Researcher: The target is RNA polymerase subunit sigma-24 from Bacillota.

Target sequence: MKEKLKQMRYINSEIMTIETQIADLKPLNSMDKVKGSTPEFPYTATSFQISGVDIEDYNRRVRRLKSKLVKKKDELLKLQEETQKFIDKIEDSFVRQIITLRYSEGLSWNDIAAKMGNNYSKDSLRKTSERFLKKF

Starting minibinder: MIEKFMEVLRKNRVDPYYPIYALRSGMPLKKIERALARINEKIAREFLELLRELGGDYKKAAEAIEKYDEEN

Predicted structure:
Amino acid sequence: MKEKLKQMRYINSEIMTIETQIADLKPLNSMDKVKGSTPEFPYTATSFQISGVDIEDYNRRVRRLKSKLVKKKDELLKLQEETQKFIDKIEDSFVRQIITLRYSEGLSWNDIAAKMGNNYSKDSLRKTSERFLKKF
Amino acid sequence: MIEKFMEVLRKNRVDPYYPIYALRSGMPLKKIERALARINEKIAREFLELLRELGGDYKKAAEAIEKYDEEN
Repeated sequence: MKEKLKQMRYINSEIMTIETQIADLKPLNSMDKVKGSTPEFPYTATSFQISGVDIEDYNRRVRRLKSKLVKKKDELLKLQEETQKFIDKIEDSFVRQIITLRYSEGLSWNDIAAKMGNNYSKDSLRKTSERFLKKF
Repeated sequence: MIEKFMEVLRKNRVDPYYPIYALRSGMPLKKIERALARINEKIAREFLELLRELGGDYKKAAEAIEKYDEEN
């Protein structure tokens, strides 16, 4: 179970990376390219060659990244549903709160200790979580 | 070093697996820097410091980040 919780964080990070890659593909001023996509004569086509950008290559790259993004988002949704069902079934309210804060909300062990405001150290909370998750 | 980088990640609510994924997938360094700077330039600077201190070794950097995250 701990490995599935880590895999969910990893997939989410991959999604963020793909989204950044799409954002880095700048939309181009394609006006010159669009007008030159159906030339009637070769000499007319020469006036369109000054653009350094291939719209078809841009479209292919965007399509591939978006397809990959859809796939990874589907994987993430399945893992989120599975992990949420696991968390919801935790009977011990104290353990459920620790697991939720650590793996759903992504808090550090130090932040969890501060938030719970008790005599619990970060190491105590971490070990409690690890002992619980080891059963699965 | 790793403590400073991890603190900057935490302050910006960036999951440590974001730089771990970038390192393990072999992203070019300039792309990792740009992606982190998009969130906060200090994250990118602290990341580069950490990587430099580990000899530019992607595997060592990813392992250090993961170990720190698991313990803290």

Modeller: Every structure and change in binding described here is predicted, not measured.

Researcher: The first candidate carries binder mutations I2L, A61L and D69Y. Only D69 has steady contacts, forming salt bridges with target R9 and R102. Is binding lost?

Modeller: No, predicted binding is preserved, and the starting design remains the current lead. Y69 hydrogen-bonds to R9, lies against R102 and keeps a backbone hydrogen bond to it, while binder E70 loses its bridge to target K6. The charge at 69 seems dispensable.

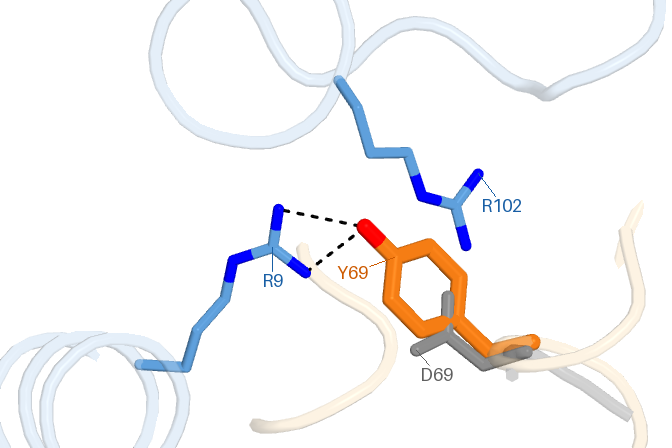
D69Y beside target R9 and R102, with the old side chain gray, the new one orange and target residues blue. Only one of the repeated predictions is pictured each time, with dashes for its possible hydrogen bonds; the description keeps to bonds found in a majority of the models.

Researcher: Do Y17A, R34P and E66D make it bind better? Y17 rests on target R9 and Y10, R34 grazes target D24, and E66 pairs with target K6.

Modeller: No, it is predicted to bind worse, with no reliable placement on the target. Losing the aromatic ring or putting proline in helix 3 could be responsible.

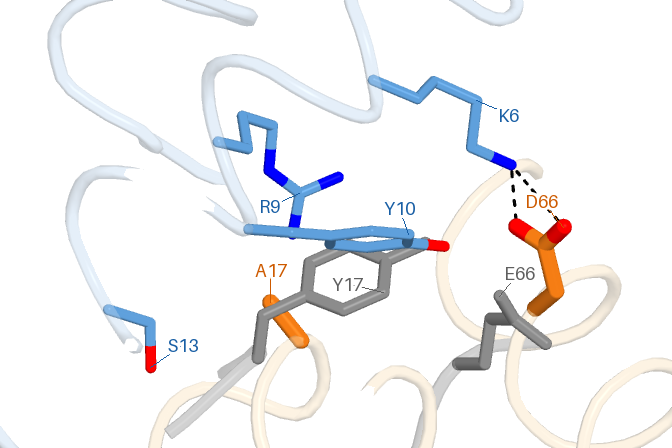
Y17A and E66D with target K6, R9, Y10 and S13.

Researcher: Is binding enhanced by D15L and R38Y? Loop residue D15 forms a salt bridge with target R9, as R38 does with target D24.

Modeller: No, predicted binding is diminished, and the pose is uncertain. Neither replacement is charged, so lost charge pairing is a plausible cause.

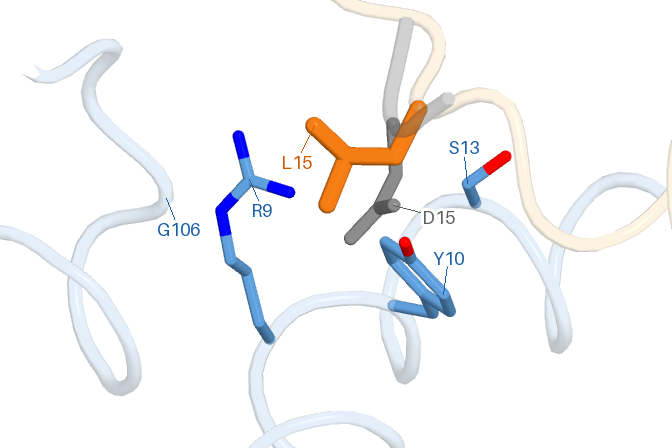
D15L near target R9, Y10 and S13.

Researcher: Is binding lost with R34Y and E66K, which replace the arginine near target D24 and the partner of target K6?

Modeller: Yes, computed binding declines. No dependable complex emerges, so the contacts cannot say which mutation matters.

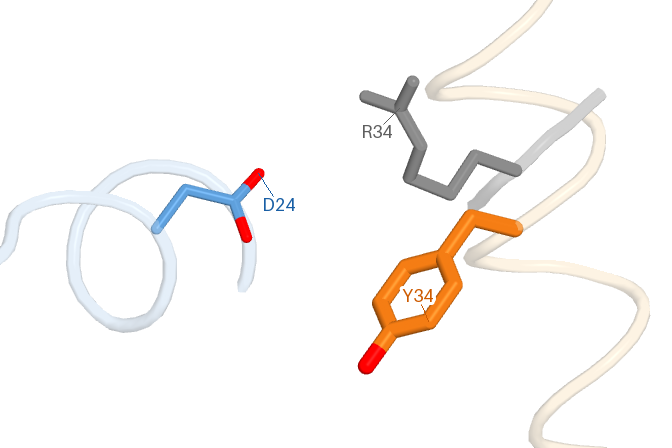
R34Y beside target D24.

Researcher: R24 brushes target Y10, R38 bridges to target D24, and I39 has no steady partner. Do R24K, R38K and I39P improve binding?

Modeller: No, predicted binding stays about the same. K24 still brushes Y10, while K38 only skims target T20 and D24, suggesting that this bridge is not essential.

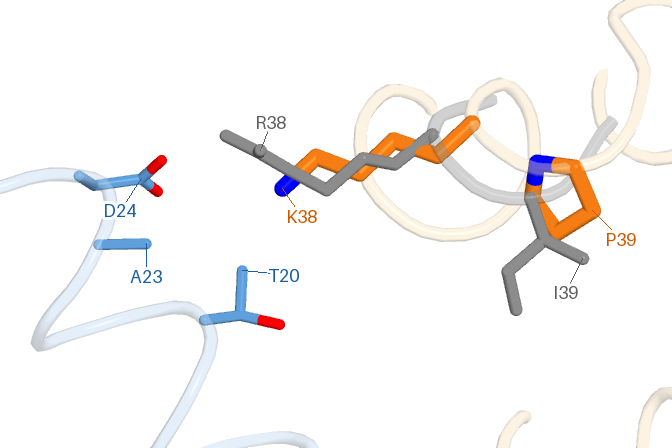
R38K and I39P with target T20, A23 and D24.

Researcher: Is binding enhanced by Y18F, D69P and E70D? Y18 sits against target S13 and M16, D69 pairs with target R9 and R102, and E70 engages target K6 and W109.

Modeller: No, it is greatly diminished in the prediction, with no trustworthy pose. Proline may distort the end of helix 5, though its effect is not isolated.

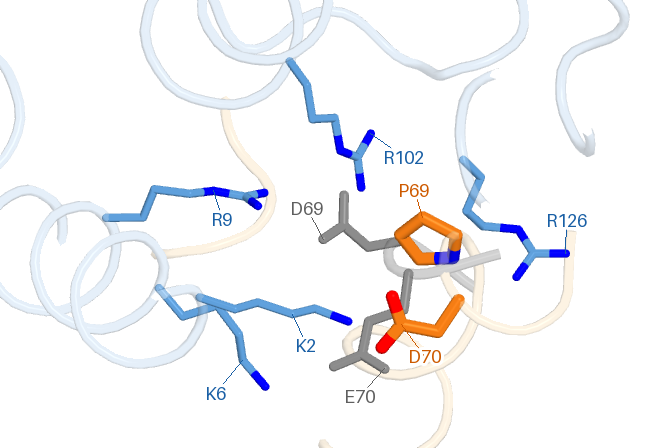
E70D and D69P laid onto the earlier design's pose, near target K6, R9 and R102.

Researcher: Is binding lost with R38K and E71K? R38 pairs with target D24, and E71 lightly touches target W109, K122 and R126.

Modeller: No, it is predicted to be preserved, leaving the current lead unchanged. Here K38 keeps the bridge. K71 adds only a faint contact with target D123, so it probably sits too peripherally for charge reversal to matter.

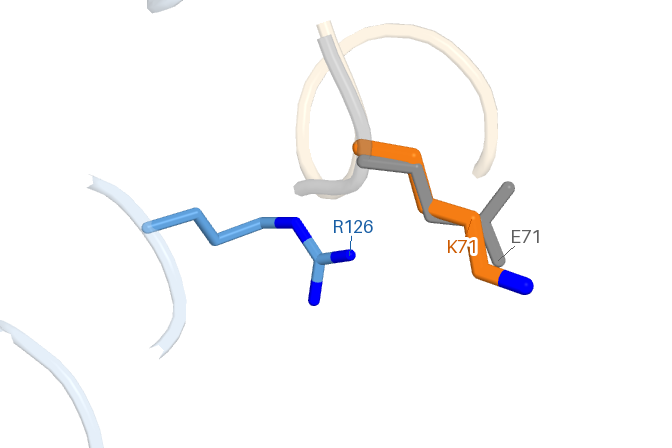
E71K beside target R126.

Researcher: Do R34E, R38P and D69N make it bind better? Both arginines face target D24, and D69 bridges to target R9 and R102.

Modeller: No, modelled binding is far worse, and the pose is unresolved. An acid near D24 and a proline within helix 3 are both plausible liabilities.

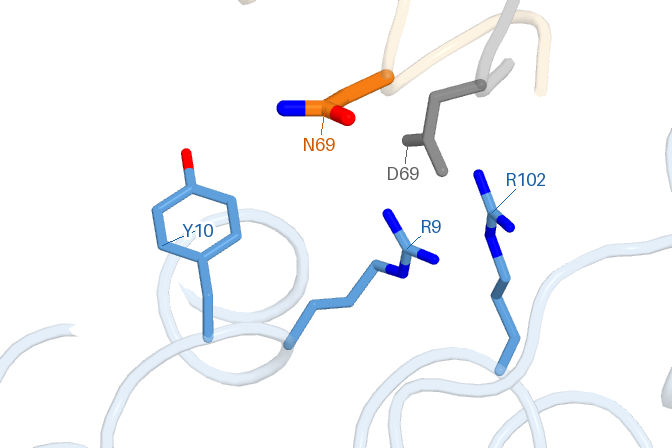
D69N with target R9, Y10 and R102.

Researcher: Is binding enhanced by E41S, D57S and D69L? Of these residues, only D69 steadily contacts the target, at R9 and R102.

Modeller: No, predicted binding is sharply diminished. Without a reliable pose the cause is unclear, and the serines could matter by affecting the binder's own fold.

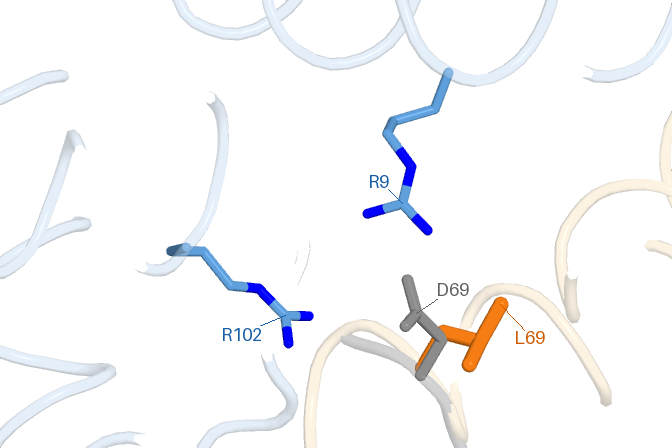
D69L beside target R9 and R102.

Researcher: Is binding lost with R24E, K31E and A35L? R24 grazes target Y10, K31 has no steady contact, and A35 just reaches target T20.

Modeller: No, a large gain is predicted, and this becomes the current lead. E24 hydrogen-bonds to Y10, E31 hydrogen-bonds to target Q21, and L35 packs against T20. Binder Y18, R38 and I39 gain packing on target T17, T20 and M16 respectively, while binder Y21 leaves target S13 and binder M27 leaves T17. Leucine probably fills space by threonine's methyl group while the glutamates accept hydrogen bonds, but the credit belongs to the set.

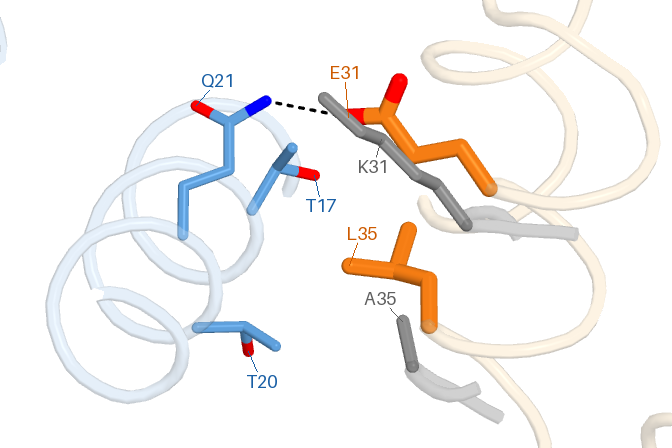
A35L and K31E with target T17, T20 and Q21.

Researcher: Do R10G and Y21I improve on that? R10 pairs with target D111, and Y21 lies across target Y10, E14 and T17.

Modeller: No, it is expected to bind far worse, and its placement is uncertain. Glycine cannot form the salt bridge, and isoleucine probably covers less surface than the ring.

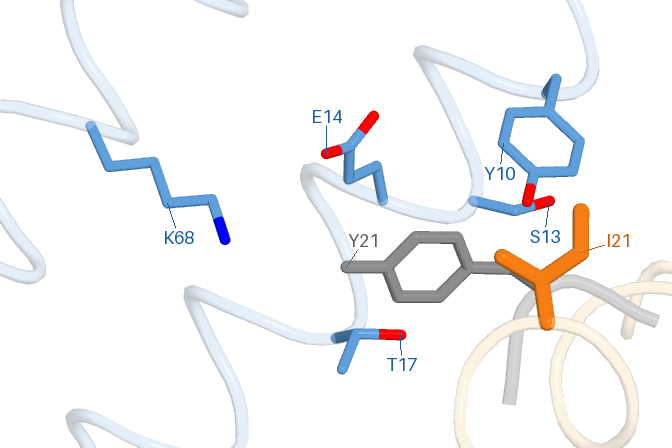
Y21I laid onto the earlier design's pose, near target Y10, E14 and T17.

Researcher: Is binding enhanced by Y18W, E31D and L35M? Y18 covers target S13, M16 and T17, E31 bonds to target Q21, and L35 meets target T20.

Modeller: No, computed binding is greatly diminished. W18 and M35 still make contact, but the shorter D31 loses Q21. Binder E24 loses its hydrogen bond, R38 and I39 lose packing, and binder R10 approaches the like-charged target R9 and R102. The altered side-chain sizes may shift the whole fit.

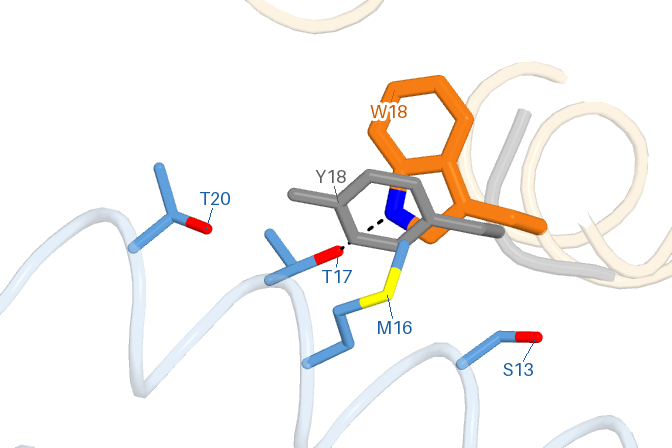
Y18W with target S13, M16, T17 and T20.

Researcher: Is binding lost with D15S and Y18W, replacing the partner of target R9 and the ring on target S13, M16 and T17?

Modeller: Yes, predicted binding falls steeply, with no convincing pose. Serine gives up the charge and tryptophan may be too bulky, though neither is tested alone.

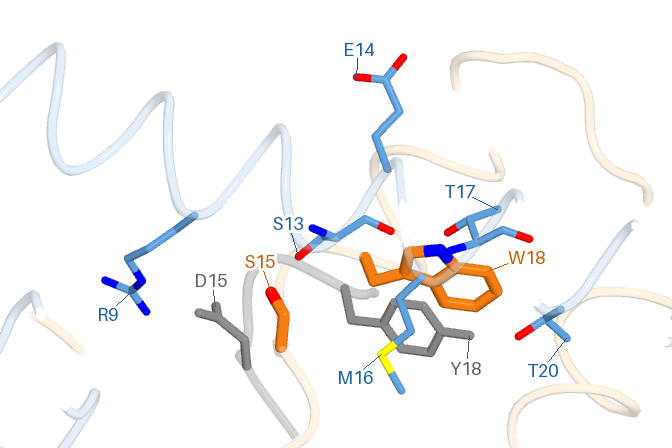
Y18W and D15S laid onto the earlier design's pose, near target R9, S13, M16 and T17.

Researcher: Do Y18A, L35S and N72F make it bind better? Y18 and L35 pack along the target helix from S13 to T20, and N72 hydrogen-bonds to target W109 and K122.

Modeller: No, modelled binding is much worse, and no clear arrangement emerges. The smaller residues probably sacrifice packing, and phenylalanine lacks asparagine's hydrogen-bonding side chain.

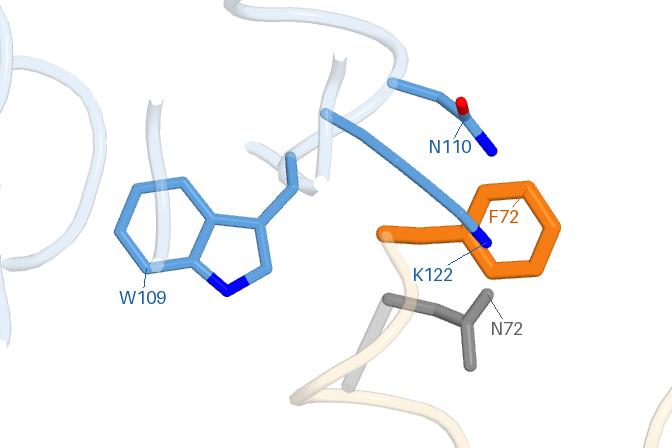
N72F laid onto the earlier design's pose, near target W109, N110 and K122.

Researcher: Is binding enhanced by Y17I, E24W and D69Y? Y17 rests on target K6, R9 and Y10, E24 bonds to that Y10, and D69 pairs with target R9 and R102.

Modeller: No, it is predicted to be severely diminished, with an unreliable pose. Since an earlier candidate tolerates D69Y, suspicion falls more on the mutations around target Y10.

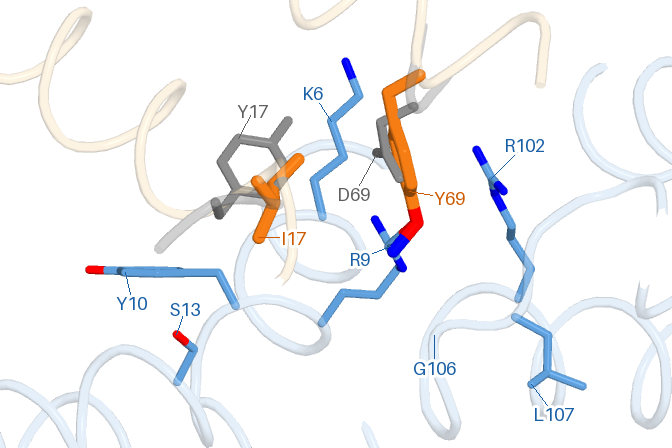
D69Y and Y17I with target K6, R9, Y10 and R102.

Researcher: Is binding lost with A22H and E66R? A22, in helix 2, has no steady contact, and E66 bridges to target K6.

Modeller: No, a gain is predicted, making this the current lead. H22 packs against and hydrogen-bonds to target T17, while R66 merely grazes target Y10. Binder R34 gains packing on target D24, and binder N72 adds a backbone bond to target N110. Histidine plausibly suits threonine's mix of hydroxyl and methyl groups, although its effect is not isolated.

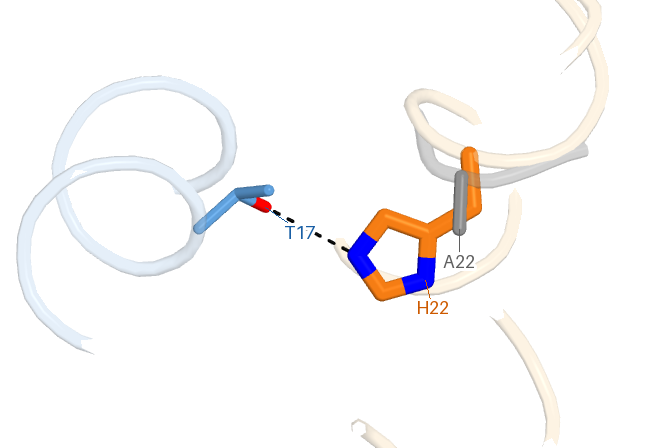
A22H beside target T17.

Researcher: Do L35A, D69L and E70D improve binding? L35 sits on target T20, D69 pairs with target R9 and R102, and E70 engages target K6 and W109.

Modeller: No, predicted binding is far worse. D70 keeps its contacts and L69 retains only the backbone bond to R102. A35 loses T20, and binder R10 and R34 lose their salt bridges. Removing leucine's packing may loosen helix 3 from the target.

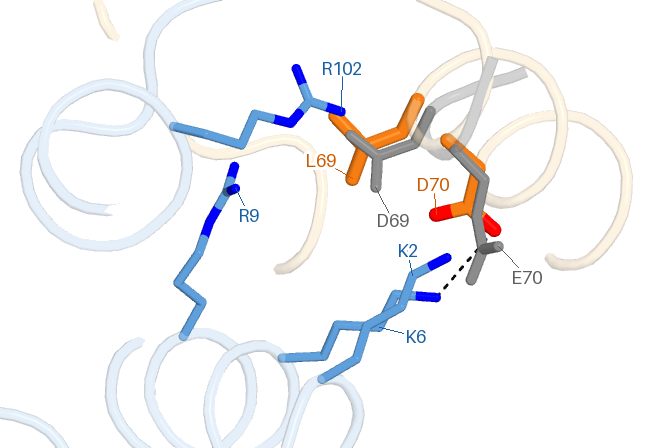
E70D and D69L with target K2, K6, R9 and R102.

Researcher: Is binding enhanced by I39V, L51F and D69L? I39 packs against target M16, L51 has no steady contact, and D69 bridges to target R9 and R102.

Modeller: Yes, predicted binding is enhanced, and this becomes the current lead. V39 only brushes M16, F51 has no steady partner, and L69 keeps the backbone bond to R102. Binder E70 gains a bridge to target K2 but nears the like-charged target E130, and binder N72 loses its bond to target N110. These contacts do not clearly explain the gain.

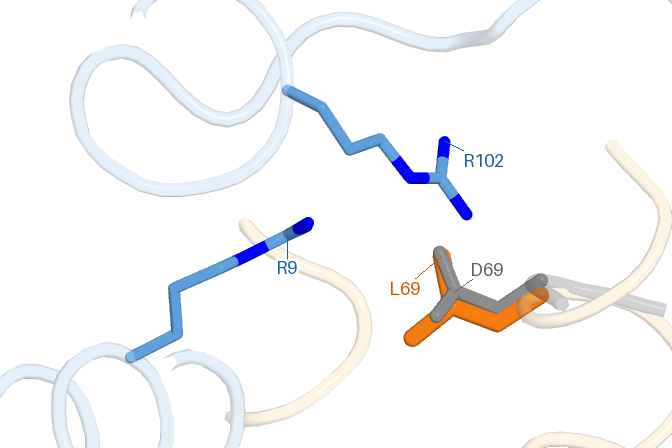
D69L with target R9 and R102.

Researcher: Which design is best overall?

Modeller: That last candidate, which carries A22H, R24E, K31E, A35L, I39V, L51F, E66R and D69L. It is predicted to bind far better than the start, with a confidently modelled interface.

Final sequence: MIEKFMEVLRKNRVDPYYPIYHLESGMPLKEIERLLARVNEKIAREFLELFRELGGDYKKAAEAIRKYLEEN

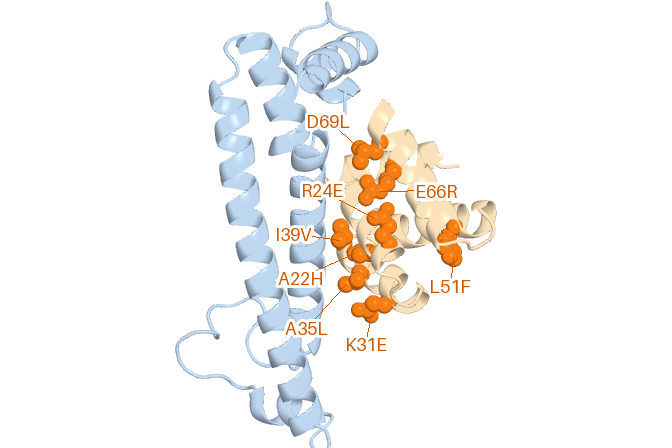
The final complex, with the target pale blue, the binder pale orange and side chains that differ from the start as orange spheres.

Researcher: What does this target want from a binder?

Modeller: The predictions favor close coverage of the target helix from K6 to D24. Binder tyrosines at 17, 18 and 21 and leucine at 35 supply packing, while histidine at 22 and glutamates at 24 and 31 hydrogen-bond to target T17, Y10 and Q21 respectively.

Complementary charges surround that patch: binder R10 with target D111, D15 with target R9, R34 and R38 with target D24, and E70 with target K2 and K6. The binder's tail adds backbone hydrogen bonds to target R102 and W109, and binder positions 66 and 69 need not be acidic.

The predictions disfavor candidates that replace those tyrosines or L35, shorten E31 or E70, or remove the charge at 10 or 15. Helical prolines are risky too, though one at 39 is tolerated. Because the mutations come in groups, each single-position preference remains an inference.